# Minibinder substitutions against a DNA polymerase beta-like N-terminal domain protein

Target, a DNA polymerase beta-like N-terminal domain-containing protein from a Thermotogota bacterium (possibly one domain of it): MEVILLPKFEELAREFEFLAQLVEMIGDNPFKARAYRFAAAKMRERGGEDVTEDAISRLSKEKGVGKAIVEKSRQFLHTGRIEKIEELKSQIPLPLFYLAKKPSIPGRELHRLYCDLKELPPGEIVAVLKEQATELGLENDFFALLEEKISSSN

Starting binder, 65 residues: NPPSTPAEFEEHRRRIRRVIARGRRGQVSPFALRALRRYIERLGREGLLEPADVERFLREVREVL

Backbone model:
Amino acid sequence: MEVILLPKFEELAREFEFLAQLVEMIGDNPFKARAYRFAAAKMRERGGEDVTEDAISRLSKEKGVGKAIVEKSRQFLHTGRIEKIEELKSQIPLPLFYLAKKPSIPGRELHRLYCDLKELPPGEIVAVLKEQATELGLENDFFALLEEKISSSN
Amino acid sequence: NPPSTPAEFEEHRRRIRRVIARGRRGQVSPFALRALRRYIERLGREGLLEPADVERFLREVREVL
Repeated sequence: MEVILLPKFEELAREFEFLAQLVEMIGDNPFKARAYRFAAAKMRERGGEDVTEDAISRLSKEKGVGKAIVEKSRQFLHTGRIEKIEELKSQIPLPLFYLAKKPSIPGRELHRLYCDLKELPPGEIVAVLKEQATELGLENDFFALLEEKISSSN
Repeated sequence: NPPSTPAEFEEHRRRIRRVIARGRRGQVSPFALRALRRYIERLGREGLLEPADVERFLREVREVL
């Protein structure tokens, strides 16, 4: 078995920031999104430090870091994924799922776009996003990524 | 691509109806309604929606816009 490099807390922080974006996009519990962003901020304080069971245990002692954060952190450590993110991927049209990875788009805007576009097929969602690309700060590389992801999903 | 089926026609109609219903409640932007119009028109051209349904849905979208 090859030596496997451990994830860094900056990677884990990005996952929790993304999860917060997805929670806001679908209009879920705002306390969850806030908790995920708080946890991400704490993880960024540890930046390039390796994520280990011991490091997660130390993080769990921080005020405001509850059981849900610890459980998800362990999922990421052991599998490279957070189950909730995979669950949301199956519920959100792919163009909007990848849109939520853009940290520059406010959660309020993500929610508006989700409610507006969620019933459209992916190709039509992409077309609407292209019409608003300047306003959303989306460039050609984002759309090239979407075309690739939509094609490979079928 | 596989040929159109009755289930595929029904799926398209169901999706269109949901967006129109939300549009009647003021819950859909003009951008999304114009995208829906393009989608309906494309389905008509591709033979994936009956002409009578195309005419009816386009009228309903126009009424919401």

The site comprised the target's helical residues C115, D116, L117, E124, A127, V128, E131 and Q132, and its loop residues E119, L120 and P121, a mixture of acidic and hydrophobic groups. The binder met it with helix 1, helix 2 and the loop between them. All structures and binding outcomes here were computed, and none was measured experimentally.

Each design was made from the template, the best binder up to that point, and compared with it. Residues numbered above 100 belong to the target, and all others to the binder.

## 1. R15I and V28W

Binding was evaluated for R15I with V28W, which together hurt predicted binding. R15, in helix 1, had hydrogen-bonded to the target's E119 backbone and rested against E119, L120 and P121, while loop residue V28 only grazed D116. Isoleucine cannot donate that bond and tryptophan adds considerable bulk, so either could have been responsible. The variant could not be placed reliably on the target.

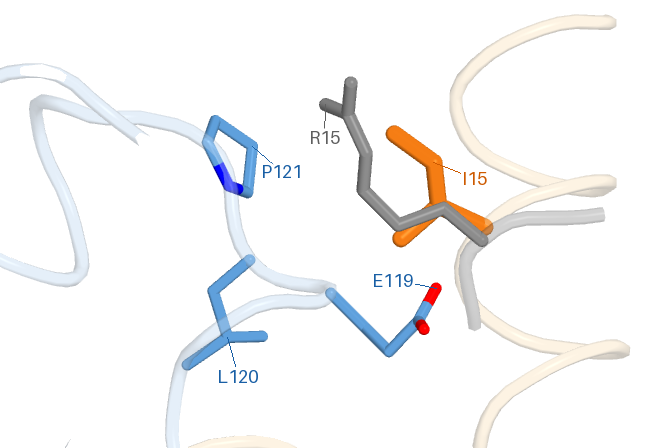
R15I beside target E119, L120 and P121, with the old side chain gray, the new one orange and target residues blue. The close-ups each come from a single predicted structure, whose polar contacts are dashed; a bond that most other predictions lack is treated as absent in the text.

## 2. A32R

The A32R variant was predicted to engage the target less strongly than the template did. A32, in helix 2, had sat against the target's D116. Arginine could in principle pair with that acid, but no dependable binding mode emerged, suggesting too little room for a long side chain.

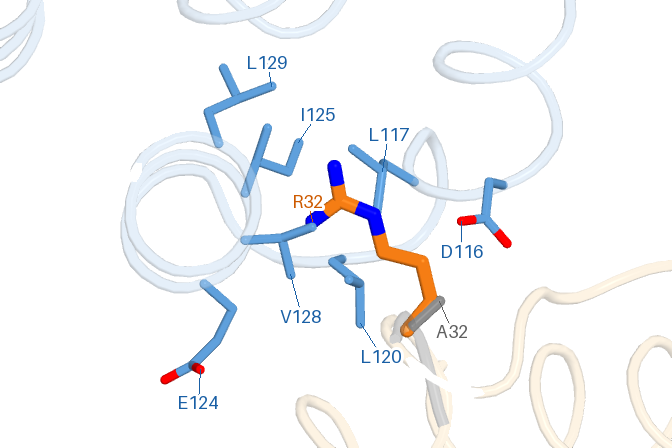
A32R laid onto the template's pose, near target D116, L117, L120, E124 and V128.

## 3. R18Q and Y39T

The variant with R18Q and Y39T probably bound less strongly, according to the prediction. R18 in helix 1 had formed a salt bridge with the target's E119, and Y39 in helix 2 had covered P121 and E124. The substitutions removed a charge and an aromatic ring at once, and the resulting pose was too uncertain to show which mattered.

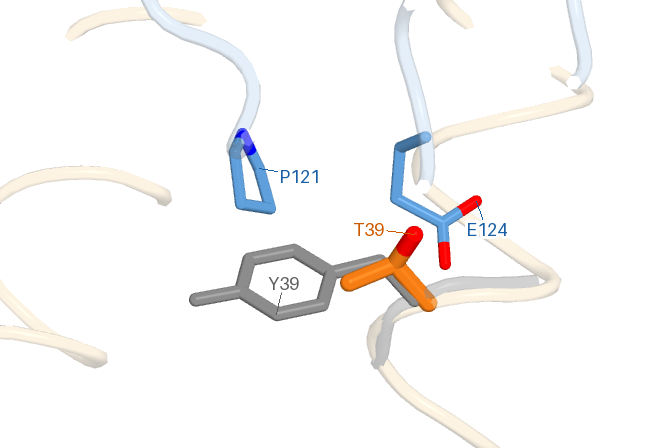
Y39T laid onto the template's pose, beside target P121 and E124.

## 4. R22K and L36F

With R22K and L36F, the binder was expected to bind less strongly. R22 in helix 1 had hydrogen-bonded to the target's C115 backbone, and L36 in helix 2 had leaned on L120. Lysine keeps the charge with less reach, and phenylalanine stays hydrophobic but needs more space. Either might explain the lack of a trustworthy pose.

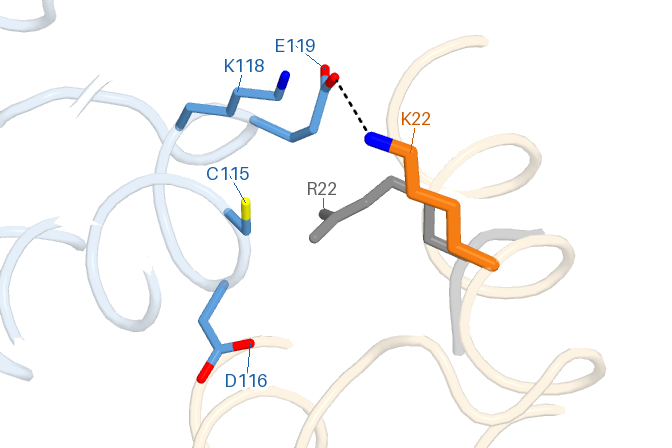
R22K near target C115, D116, K118 and E119.

## 5. S29A and L36F

S29A was evaluated together with L36F, and the pair hurt predicted binding. Loop residue S29 had hydrogen-bonded to the target's D116 through both backbone and side chain, and alanine lacks the hydroxyl. The binder's placement was again uncertain. Sharing L36F with design 4 made crowding at L120 a plausible cause, although that substitution was never tested alone.

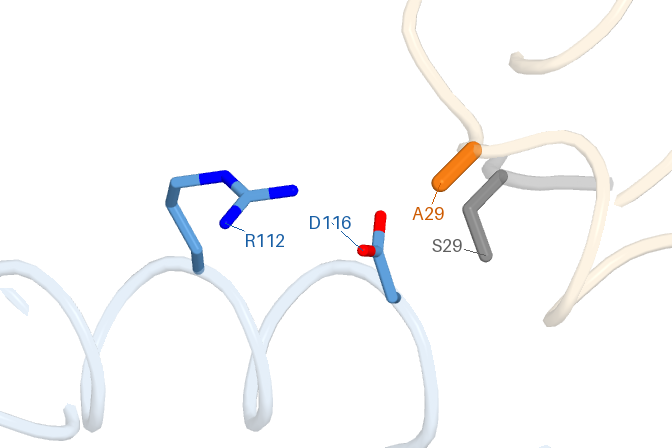
S29A near target R112 and D116.

## 6. R18Y

The R18Y variant engaged the target less strongly than the template did in the prediction, and gave no reliable pose. Tyrosine could offer surface to the target's E119 but could not replace arginine's salt bridge. As in design 3, the lost positive charge was a likely cause.

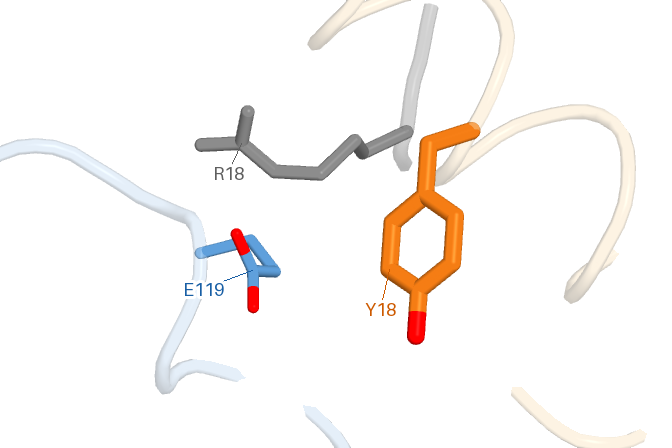
R18Y beside target E119.

## 7. R15H

The R15H variant was computed to bind less strongly, with no well-defined position on the target. Histidine can donate a hydrogen bond, but it is shorter than arginine and mostly uncharged. It probably could not both reach the target's E119 backbone and lie along L120 and P121.

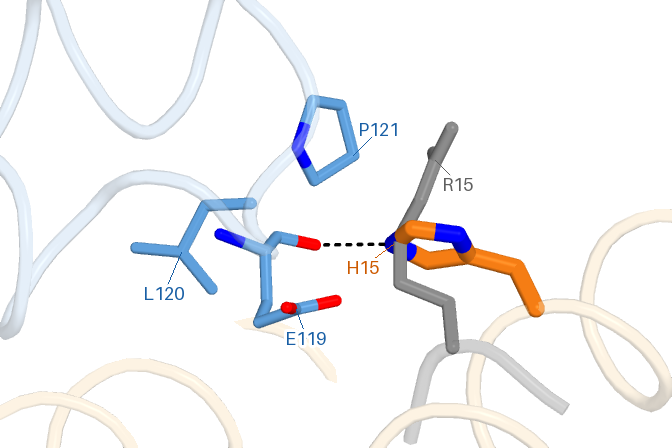
R15H beside target E119, L120 and P121.

## 8. R22F and R38E

Once given R22F and R38E, the binder was predicted to bind less strongly. Phenylalanine could not keep R22's hydrogen bond to the target's C115, and glutamate put a negative charge in helix 2 where R38 had formed a salt bridge with E131. Both were plausible penalties, and no credible complex was available to separate them.

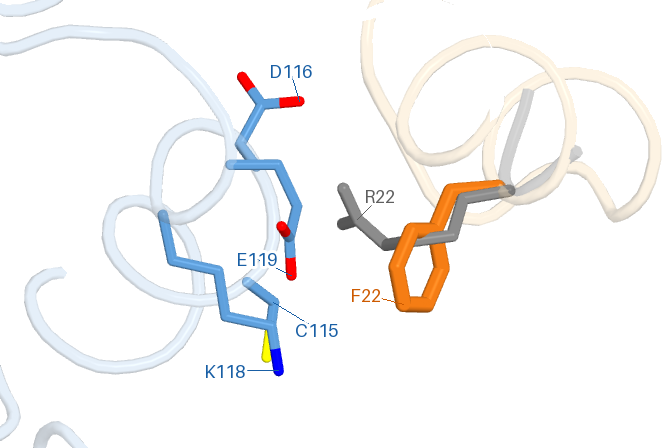
R22F laid onto the template's pose, near target C115, D116, K118 and E119.

## 9. V54A

Binding was evaluated for V54A, which neither helped nor hurt appreciably in the prediction. This helix 3 position made no consistent target contact as valine or alanine. R15 lost its contact with the side of the target's L120, at no evident cost. The starting binder remained the template.

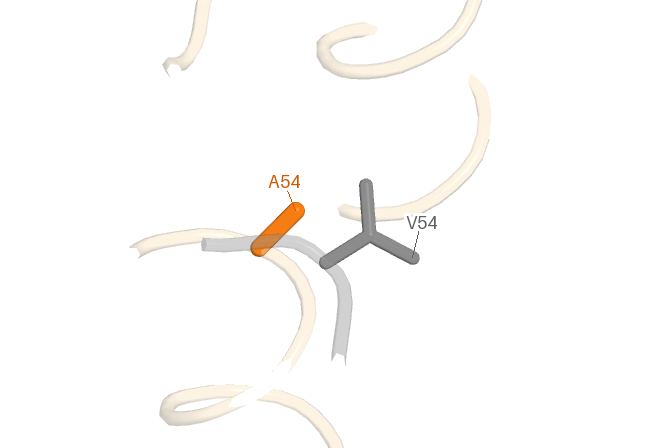
V54A, with no target residue close enough to be drawn.

## 10. E11K

The E11K variant was predicted to engage the target about as strongly as the template did. Neither side chain at this helix 1 position touched the target consistently, which may be why added positive charge gained nothing against an acidic site. R15 again drew away from L120, and the substitution was not kept.

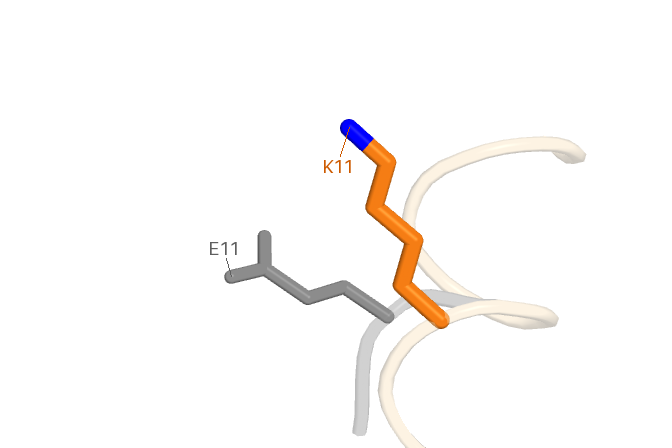
E11K, with no target residue close enough to be drawn.

## 11. A32K

The A32K variant probably bound less strongly, judging by the computation. Like arginine in design 2, lysine replaced the small residue against the target's D116 and left the pose unresolved. Together the results suggested that space mattered more here than complementary charge.

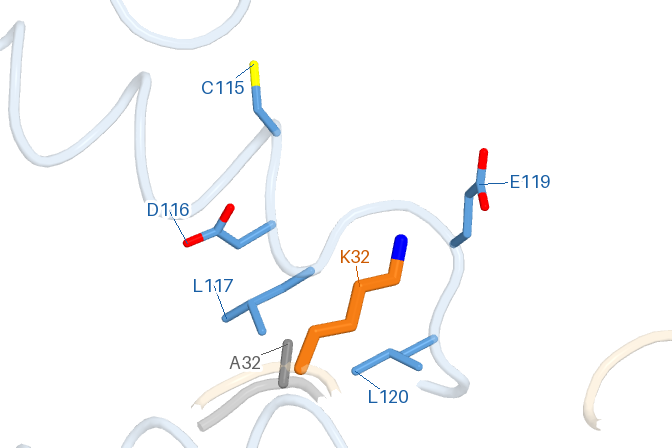
A32K near target C115, D116, L117, E119 and L120.

## 12. F31L and L36A

With F31L and L36A, the binder was expected to bind far more strongly, and this design became the template. In helix 2, F31 had rested on the target's Q132, whereas L31 met the hydrophobic V128. A36 only brushed L120, which L36 had pressed against.

R15 gave up side-on contacts with E119 and L120 but gained a hydrogen bond to the L120 backbone. R22 settled against C115, though close to the like-charged K118. Smaller side chains may have let helix 2 seat better, but neither substitution could be credited separately.

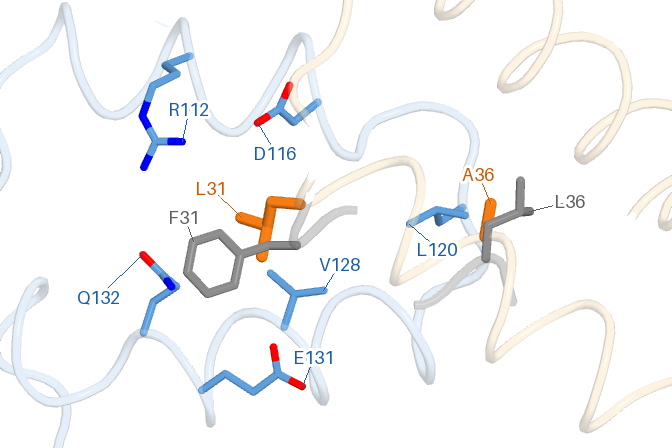
F31L and L36A near target D116, L120, V128, E131 and Q132.

## 13. R15Y

Binding was evaluated for R15Y, which severely hurt the prediction and left no convincing pose. In the template, R15 hydrogen-bonded to the backbone of the target's E119 and L120 and touched P121. A rigid ring with a hydroxyl presumably could not reproduce the reach and multiple donors of arginine, consistent with the histidine result.

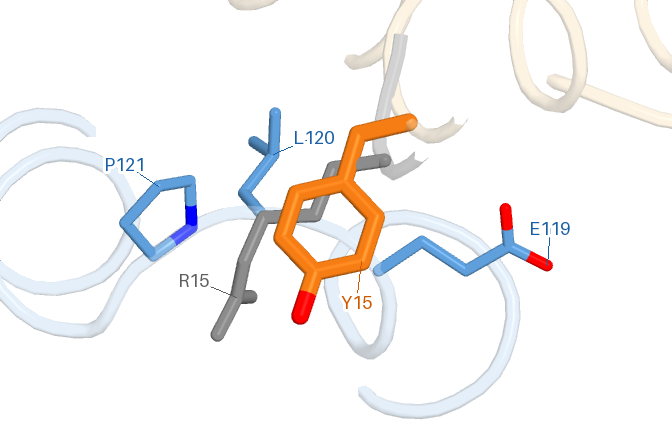
R15Y beside target E119, L120 and P121.

## 14. A35M

The A35M variant was predicted to engage the target far less strongly than the template did. A35, in helix 2, had lightly touched the target's L120, E124 and V128. Methionine made firmer contact with V128, but L31 lost its own contact there. The longer side chain seemed to displace its neighbor and may have propped the helix away.

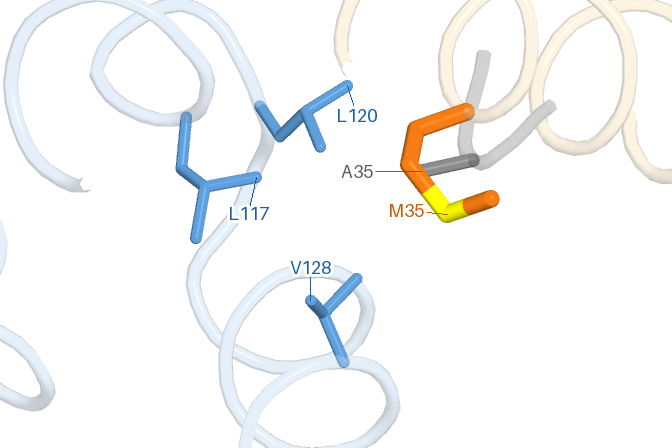
A35M near target L117, L120 and V128.

## 15. R18I and R22F

The variant with R18I and R22F was computed to bind less strongly. I18 still lay against the target's E119 but formed no salt bridge. F22 lost the hydrogen bond and contact with C115 and merely skimmed K118, while V19 left E119. Removing the like-charge pairing with K118 apparently did not offset these combined losses.

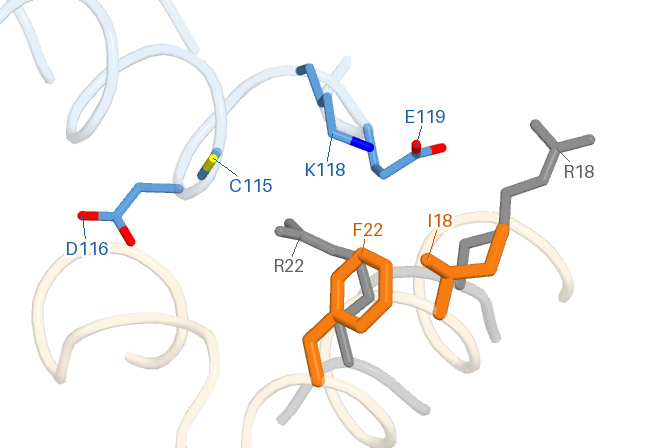
R22F and R18I near target C115, D116, K118 and E119.

## 16. Y39W

With Y39W, the binder was expected to bind more strongly, and the substitution was carried forward. Tyrosine had covered the target's P121 and E124, and tryptophan extended that coverage to E119 and L120. The broader ring probably suited this partly hydrophobic loop surface.

R38 also gained a salt bridge with E124. R15 lost contact with P121, and R22 no longer lay against C115 or near K118.

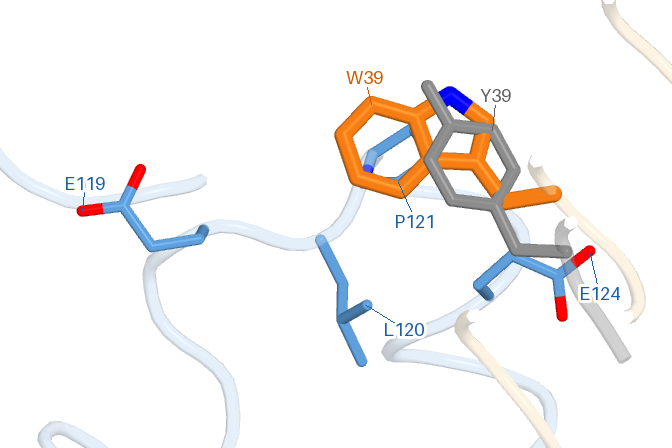
Y39W beside target E119, L120, P121 and E124.

## 17. P30I and V54A

P30I was evaluated together with V54A, and the pair helped predicted binding, giving a new template. Neither position 30, at the start of helix 2, nor position 54 touched the target consistently before or after, so contacts did not explain the gain. V54A had been neutral in design 9, which hinted at an effect of replacing proline, but that comparison used an earlier template.

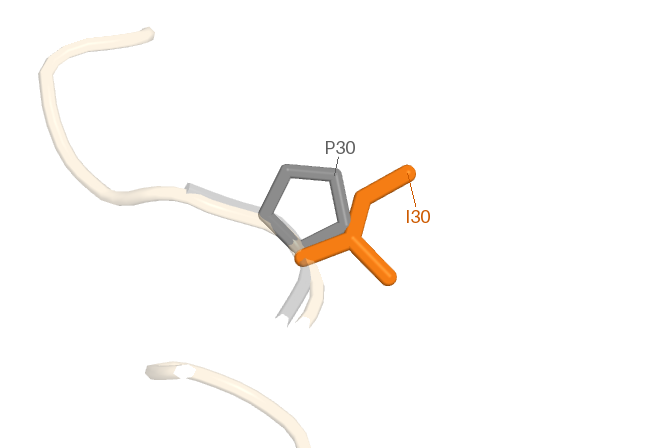
P30I, with no target residue close enough to be drawn.

## 18. R15N and R22L

The variant with R15N and R22L was predicted to engage the target far less strongly than the template did. N15 lost the hydrogen bonds to the backbone of the target's E119 and L120, and only grazed E119. L22 lost the bond to C115 and just brushed C115 and E119.

L31 also left E131. Contacts gained by V28 with D116 and by W39 with E124 apparently could not compensate for helix 1 losing its hold on the target's backbone.

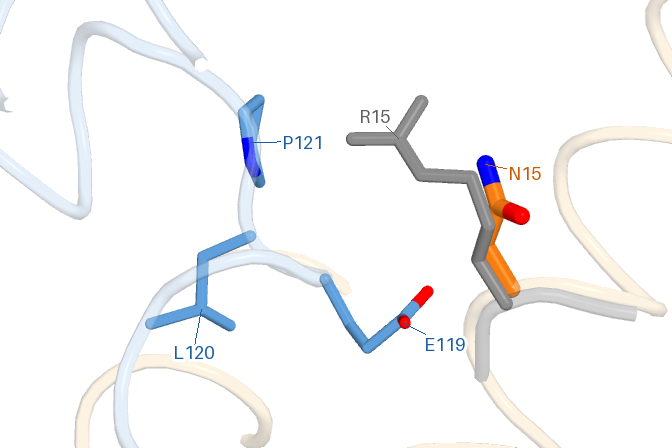
R15N beside target E119, L120 and P121.

## 19. V28A

The V28A variant probably bound more strongly, according to the prediction, and was kept. Both valine and alanine at this loop position made only slight contact with the target's D116, but A35 now rested against L120. A smaller loop residue may have let helix 2 settle closer, although the local contacts gave no direct explanation.

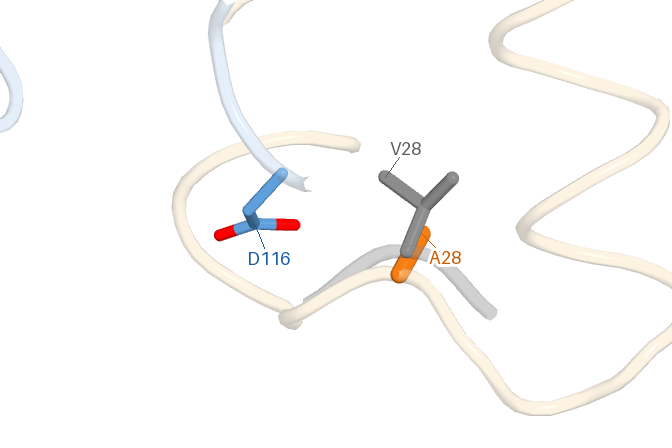
V28A beside target D116.

## The resulting binder

Design 19 was the best overall, carrying V28A, P30I, F31L, L36A, Y39W and V54A. It was predicted to bind far more strongly than the starting binder, with a confidently modelled interface.

Final sequence: NPPSTPAEFEEHRRRIRRVIARGRRGQASILALRAARRWIERLGREGLLEPADAERFLREVREVL

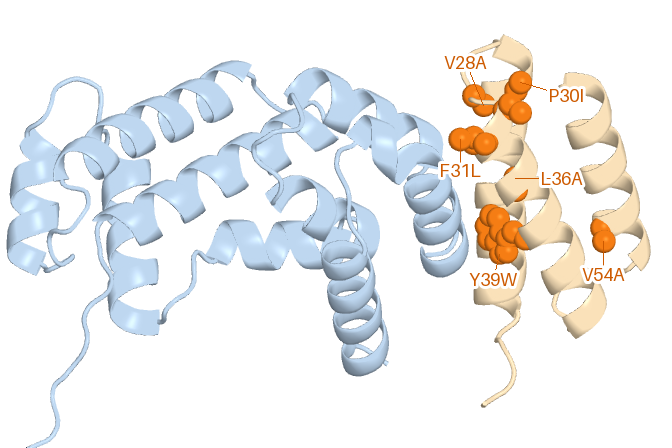
The whole final complex, with the target pale blue, the binder pale orange and side chains that differ from the start as orange spheres.

## What the target wants from a binder

The predictions favored arginines along helix 1: R15 hydrogen-bonding to the backbone of the target's E119 and L120, R18 pairing with the E119 carboxylate, and R22 reaching the C115 backbone. Every design that replaced one fared worse, although R22 was never changed alone. V19 added contact with E119, and S29 in the loop hydrogen-bonded to D116.

On helix 2, they favored a broad tryptophan at 39 over the target's L120 and P121, and leucine at 31, against V128, E131 and Q132, in combination with alanine at 36. R38 and R42 supplied salt bridges to E124. Alanine was preferred at 28, 32 and 35, where the fit appeared tight.

The predictions argued against long side chains at 32 and 35, even when their chemistry matched the nearby target residues, and against exchanging the interface arginines for neutral or acidic residues. Extra positive charge at position 11, away from the interface, brought no predicted benefit.